The target was a tetratricopeptide repeat protein from Streptomyces.

Target sequence: MPSQAELRRAAETGSPQALNQYGVRLRIDGRLEEAVEVLTPAAESGHQDATANLALTLLSLGRGEEAAVWFERNGPMGETMARRIRERPDDDDAPGSSGRPAH

Starting minibinder sequence: SKQKEDLVELLFEMEKFIEKLIKDNPDLKKELEEFFGGIFGLEKFKKIVKMLKKGASIDDPEIDKFLKIFEKNAGKIWTKLMKVYKKKKKLQ

Structure prediction before any mutation:
Amino acid sequence: MPSQAELRRAAETGSPQALNQYGVRLRIDGRLEEAVEVLTPAAESGHQDATANLALTLLSLGRGEEAAVWFERNGPMGETMARRIRERPDDDDAPGSSGRPAH
Amino acid sequence: SKQKEDLVELLFEMEKFIEKLIKDNPDLKKELEEFFGGIFGLEKFKKIVKMLKKGASIDDPEIDKFLKIFEKNAGKIWTKLMKVYKKKKKLQ
């Protein structure tokens, strides 16, 4: 199995496949913001695994609406995930924002 | 945490999707069993979902270990499920 350094070097070629593989390793290692940066160009190029992995990473970061945008491009399961994300507000970060304007 | 709750929601949606795929296409059961056999197995997947729906703690050691493996493989699983779904949609 390739080391993190080998995956990083392969990703420097810009290959969507290599970017996806490195992004997955960053996700597993808990380096979620770095994973977003690496996965985004792969997802923008249309790499299907990368769009799913990017959505999953954004979800883990609490960036739900961004995740939903990527999920809804990924078939019926992704459309369902996007809808559920949008229906479930992020209430831990914004007390008193449960559908009412704060001011 | 919100991240773990979202991971569990994903787990539930994938399990529902798998069950519907197999119900609508029983011939896919063997293919999906073989695929998941290389990860954690489909029976383990169903067991963990059942435990969580009955209120088991996300911090249970068996569940926590499973969720780490699931998170690592979630993209691979997603791609497999979409591939088999598209194949069956094309045939219909």
């Amino acid at each position: 199995m390739p080391s993190q350094a080998e995956l990083r070097r392969a990703a420097e070629t810009g290959s969507p496949q290599a970017l996806n593989q490195y992004g997955v390793r960053l996700r597993i290692d808990g380096r979620l913001e770095e994973a977003v940066e690496v996965l985004t160009p792969a997802a923008e190029s249309g790499h299907q695994d990368a769009t799913a992995n990017l959505a999953l990473t954004l979800l883990s970061l609490g960036r739900g609406e961004e995740a939903a945008v990527w999920f809804e491009r990924n078939g019926p399961m992704g459309e369902t995930m996007a809808r559920r994300i949008r229906e479930r507000p992020d209430d831990d970060d914004a007390p008193g924002s449960s559908g009412r304007p704060a001011h | 945490s919100k991240q773990k709750e979202d991971l569990v929601e994903l787990l539930f949606e994938m399990e529902k999707f798998i069950e519907k795929l197999i119900k609508d296409n029983p011939d896919l059961k063997k293919e999906l069993e073989e695929f998941f056999g290389g990860i954690f197995g489909l029976e383990k997947f169903k067991k963990i979902v059942k435990m969580l729906k009955k209120g088991a703690s996300i911090d249970d050691p068996e569940i926590d270990k499973f969720l780490k493996i699931f998170e690592k493989n979630a993209g691979k699983i997603w791609t497999k499920l979409m591939k088999v779904y598209k194949k069956k949609k094309k045939l219909q």

All structures and binding effects described here were inferred by computation, not observed in experiments.

The first round put lysine in place of the binder's Glu9, in helix 1, and glutamine in place of its Thr79, in helix 4: probably a neutral change for predicted binding. Lys9 exchanged a salt bridge with the target's Arg84 for a hydrogen bond to that residue's backbone, while Gln79 lost threonine's hydrogen bond to the target's Asp49. The binder also shifted on the target, making the separate effects hard to read. The starting design remained the current lead.

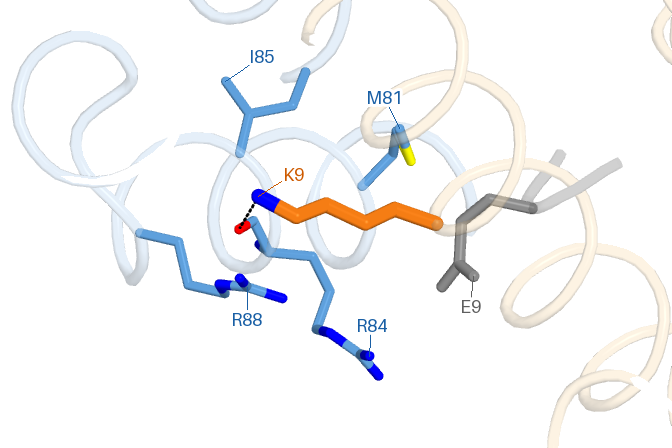
Lysine (orange) in place of the binder's Glu9 (gray), with target residues including Met81, Arg84 and Arg88 (blue). Each close-up shows one of several predicted models, with close polar atoms joined by dashes; the text counts only contacts that most of the models share.

What glycine in place of Ala74, in helix 4, did to predicted binding in the second round was leave it about as it was. Alanine had only grazed the target's Leu56, and glycine grazed Leu56 and Asn53. The methyl group apparently contributed little, and the mutation was not kept.

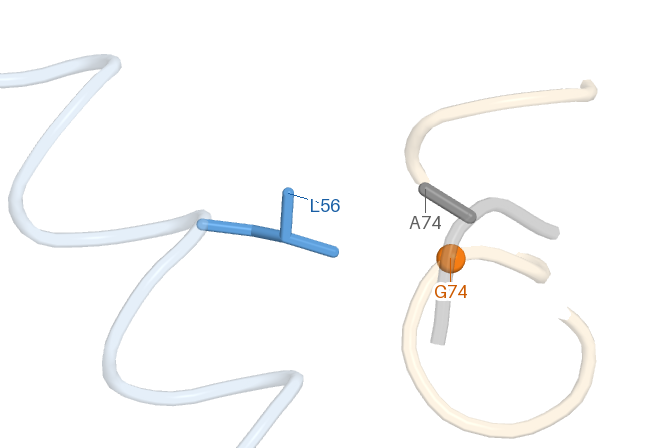
Glycine in place of Ala74, with the target's Leu56.

For binding to the target, the third round's aspartate in place of Glu9 and alanine in place of Lys72, in helix 4, were predicted to be neutral. The shorter acid formed its salt bridge with the target's Arg88 instead of Arg84, and Ala72 scarcely reached the target's Ile28, against which lysine had rested. Neither original side chain seemed essential, but the current lead stood.

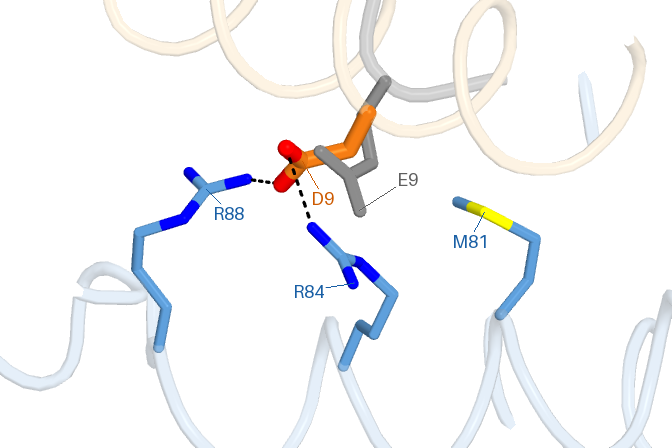
Aspartate in place of Glu9, with the target's Met81, Arg84 and Arg88.

The fourth round put phenylalanine in place of Met14, in helix 1: by prediction, probably a worse binder. Both side chains lay against the target's Met77, so the contacts did not explain the decline. A flexible chain may have fitted there more easily than a rigid ring, and methionine stayed.

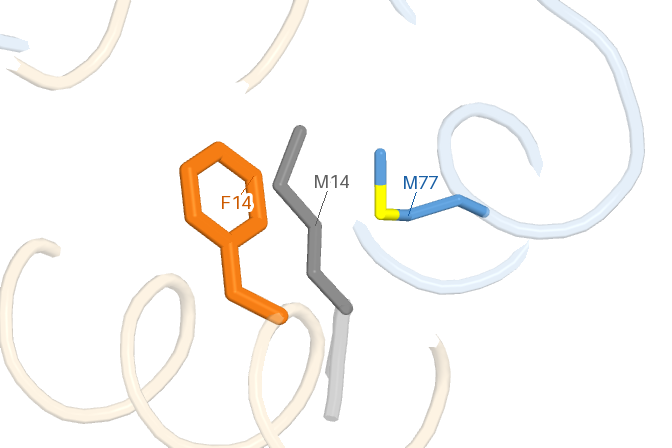
Phenylalanine in place of Met14, with the target's Met77.

In the fifth round, what phenylalanine in place of Trp78 and serine in place of Thr79 did to predicted binding was strengthen it greatly. The smaller ring occupied the same site opposite helix 4, among the target's Ala52, Phe71, Asn74, Met77 and Gly78, though it did not reach Met81. Ser79 kept the hydrogen bond to the target's Asp49 and added one to its backbone.

Elsewhere, the backbone of the binder's Gly75 gained a hydrogen bond to the target's Asn53, and the binder's Lys2 and Glu9 made new polar contacts. The smaller side chains may have let helix 4 settle more closely, although neither mutation could be credited alone. Both were carried forward in the current lead.

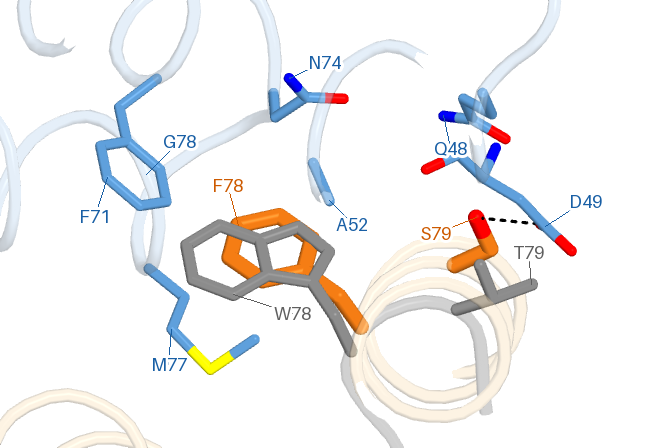
Phenylalanine in place of Trp78 and serine in place of Thr79, with target residues including Asp49, Ala52, Phe71 and Met77.

For binding, methionine in place of Lys16 and aspartate in place of Phe17, both in helix 1, were predicted in the sixth round to be strongly detrimental. Position 16 had no stable contact before or after. Phe17, however, had covered the target's Pro76 and Met77, whereas aspartate reached only Met77, and the binder's Met82 lost its own contact there. Setting a charge against this nonpolar patch was the likelier cause, and the pair was discarded.

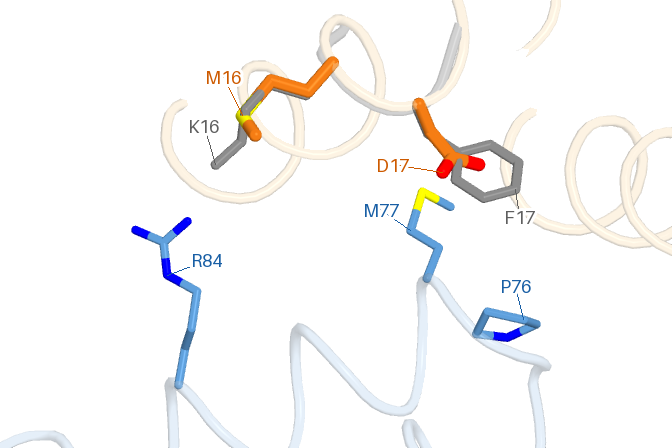
Aspartate in place of Phe17 and methionine in place of Lys16, with the target's Pro76, Met77 and Arg84.

The seventh round put glutamine in place of Glu13, in helix 1, and leucine in place of Tyr85, in helix 4: probably a much worse binder, as modelled. Uncharged Gln13 lost the salt bridge to the target's Arg84 and the contact with Thr80, while Leu85 met the target's Pro76 as tyrosine had. The recently gained polar contacts of Lys2 and Glu9 also vanished. The missing charge was a plausible cause, though not an isolated one, and neither mutation was retained.

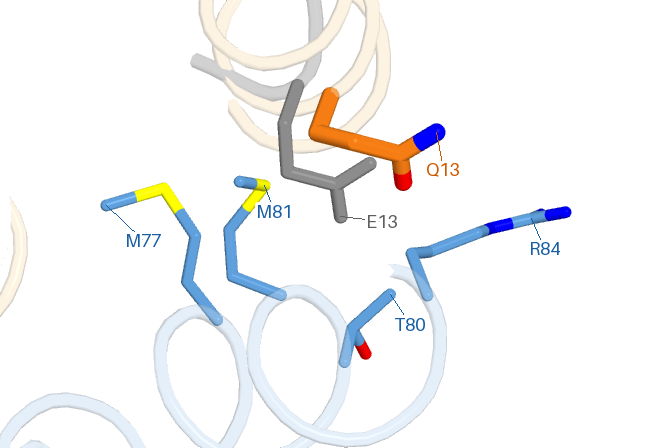
Glutamine in place of Glu13, with the target's Met77, Thr80, Met81 and Arg84.

What phenylalanine in place of Ala74 did to computed binding in the eighth round was strengthen it. Where alanine had hardly touched the target, the ring lay against its Ala52, Leu56, Phe71 and Met81. Helix 1 also engaged more fully, with Leu10 reaching the target's Leu59 and Phe71, and Met14 its Met81. The ring appeared to fill a vacant hydrophobic hollow, and this design became the current lead.

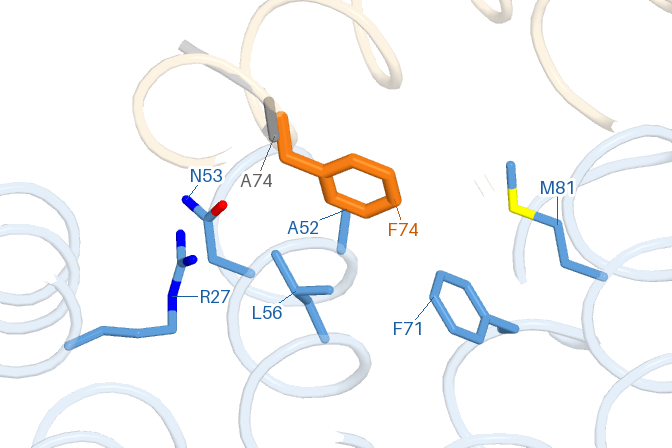
Phenylalanine in place of Ala74, with target residues including Ala52, Leu56, Phe71 and Met81.

For binding to the target, isoleucine in place of Lys72 was predicted in the ninth round to be neutral. It leaned on the target's Ile28 as lysine had, suggesting that the positive charge mattered little there. The current lead kept its lysine.

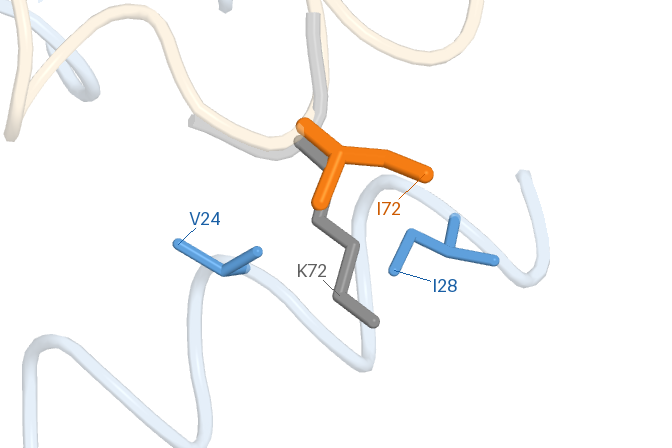
Isoleucine in place of Lys72, with the target's Val24 and Ile28.

The tenth round put tryptophan in place of Glu13: probably a worse binder, according to the prediction. The indole touched the target's Thr80 and Arg84 but lost Met81 and could not form the salt bridge. The binder's Phe17 and Phe74 also lost contact with the target's Pro76 and Met81, respectively. Bulk seemed a poor substitute for a paired charge, and glutamate stayed.

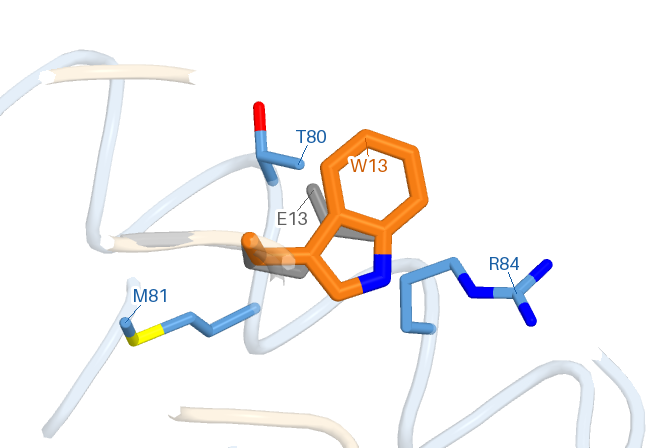
Tryptophan in place of Glu13, with the target's Thr80, Met81 and Arg84.

In the eleventh round, what leucine in place of Phe74 did to predicted binding was weaken it sharply. Leucine held on to the target's Leu56 but not to Ala52, Phe71 or Met81, and the binder's Leu10 lost contacts too. Hydrophobicity apparently did not suffice without the reach and flat face of the ring. The mutation was dropped.

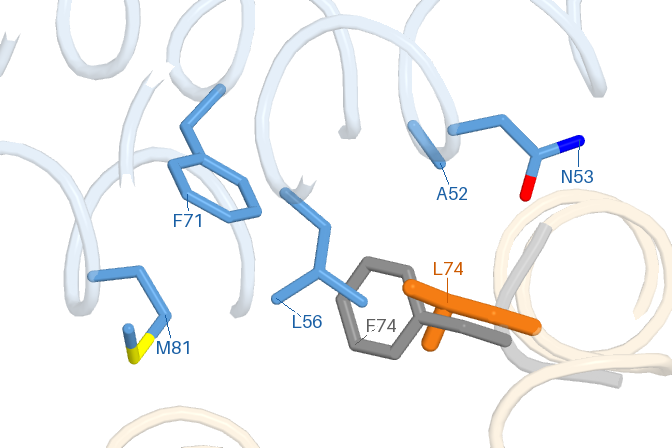
Leucine in place of Phe74, with target residues including Ala52, Leu56, Phe71 and Met81.

For binding, the twelfth round's arginine in place of Phe78 was computed to be highly detrimental. Arginine made a hydrogen bond to the backbone of the target's Asn74 but gave up its Phe71, Gly78 and Met81, all of which the ring touched in the current lead. That bond probably could not repay the cost of placing a charge in a largely nonpolar site, and Phe78 remained.

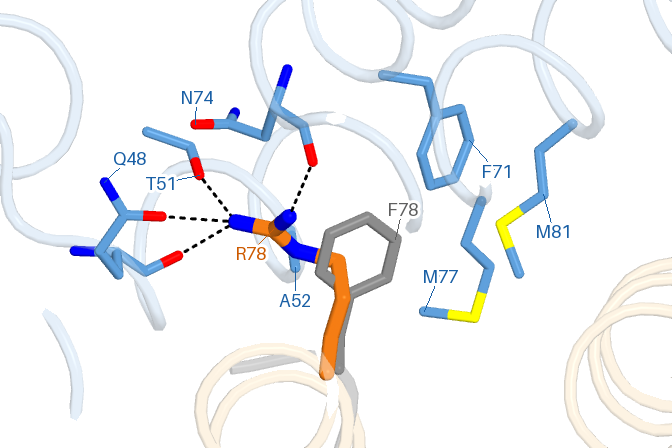
Arginine in place of Phe78, with target residues including Ala52, Phe71, Asn74 and Met77.

The thirteenth round put isoleucine in place of both Phe74 and Leu81, in helix 4: by prediction, probably a far worse binder. Ile81 preserved the contact with the target's Met77, but Ile74 reached only its Leu56. The resemblance to the leucine variant pointed to the missing ring, although a cost at binder position 81 could not be excluded. Neither mutation was kept.

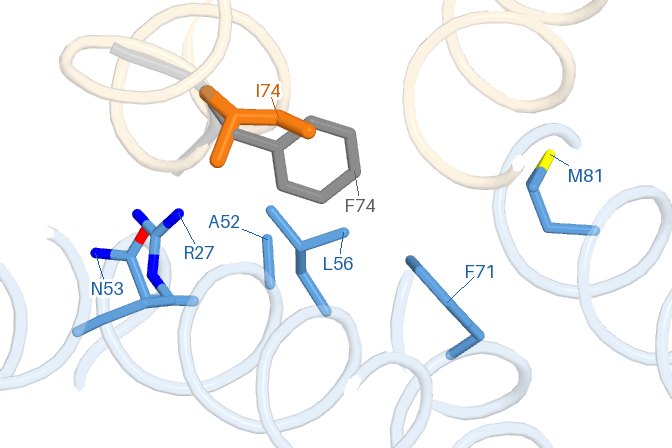
Isoleucine in place of Phe74, with target residues including Ala52, Leu56, Phe71 and Met81.

What histidine in place of the binder's Gly75 did to modelled binding in the fourteenth round was weaken it greatly. Glycine had bonded to the target's Asn53 through its backbone, while histidine pressed against Asp49 and Asn53 and made its own hydrogen bond to the latter. A turn away on helix 4, Glu71 lost its backbone hydrogen bond to the target's Arg27, and Lys72 left the target's Ile28. The added side chain may have propped the helix away from the surface, and glycine was retained.

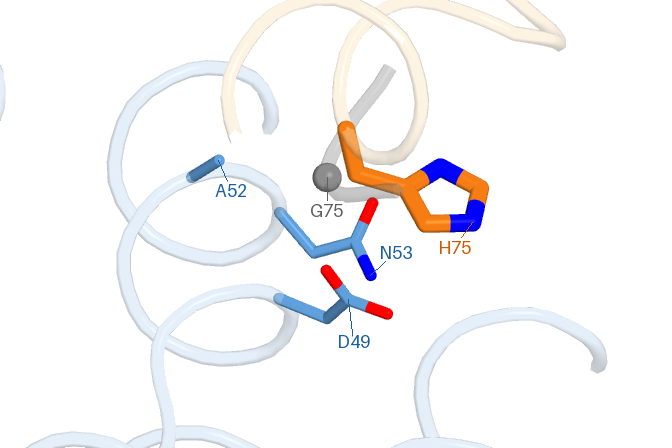
Histidine in place of the binder's Gly75, with the target's Asp49, Ala52 and Asn53.

For binding to the target, alanine in place of Glu5, in helix 1, and valine in place of Phe74 were predicted in the fifteenth round to be detrimental. Ala5 lost a salt bridge to the target's Arg100, and Val74 met only its Leu56. An underfilled hollow again seemed likely, though the contacts did not explain why this pair fared less badly than leucine at position 74. The current lead was unchanged.

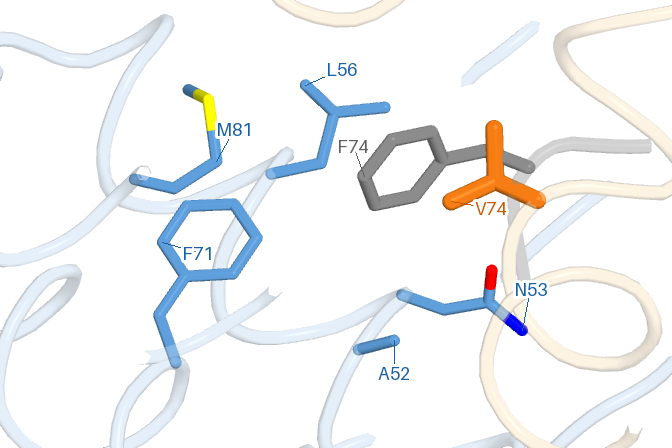
Valine in place of Phe74, with target residues including Ala52, Leu56, Phe71 and Met81.

The sixteenth round put arginine in place of Lys72: probably a neutral change, as computed. Arginine preserved both the charge and the contact with the target's Ile28, in keeping with a tolerant position. It was not adopted.

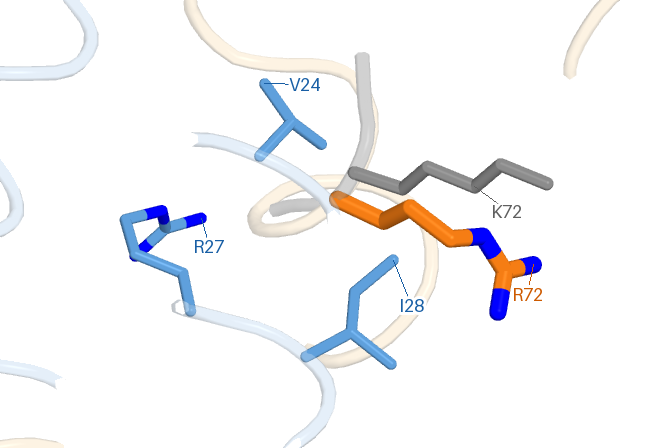
Arginine in place of Lys72, with the target's Val24, Arg27 and Ile28.

In the seventeenth round, what tyrosine in place of Glu5 did to predicted binding was leave it much the same, and the mutation was not kept. Tyrosine gave up the salt bridge to the target's Arg100 and merely brushed its Arg88. That bridge to a loop residue thus seemed dispensable, which suggested that valine had caused the decline in the fifteenth round.

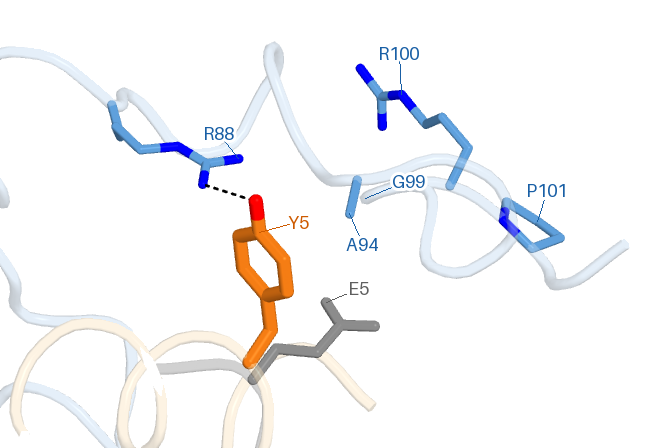
Tyrosine in place of Glu5, with target residues including Arg88 and Arg100.

The best design overall came from the eighth round and was predicted to bind far better than the starting one. It carried phenylalanine in place of Ala74, phenylalanine in place of Trp78 and serine in place of Thr79.

Final sequence: SKQKEDLVELLFEMEKFIEKLIKDNPDLKKELEEFFGGIFGLEKFKKIVKMLKKGASIDDPEIDKFLKIFEKNFGKIFSKLMKVYKKKKKLQ

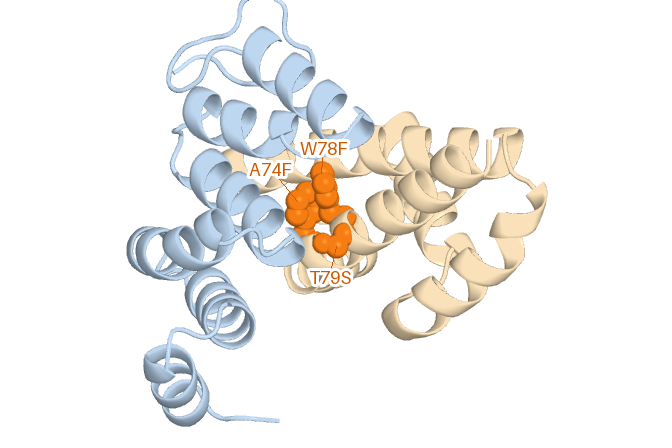
The whole final complex, with the target in pale blue, the binder in pale orange and the side chains that differ from the start as orange spheres.

The predictions favored a binder that covered the target's nonpolar surface around Ala52, Leu56, Phe71, Met77 and Met81 with helices 1 and 4. On helix 4 this meant phenylalanine at 74, glycine at 75 for a close approach to the target's Asn53, and phenylalanine at 78 together with a serine at 79 that bonded to the target's Asp49. On helix 1 it meant glutamate at 13 opposite the target's Arg84, flexible methionine at 14 and, probably, a nonpolar ring at 17. Binder positions 5, 9 and 72 tolerated the substitutions tried, with no clear gain.

The predictions disfavored branched aliphatic side chains at binder position 74, histidine's bulk at 75, a ring at 14, loss of the acid at 13, and a charge at 78 or, less certainly, at 17.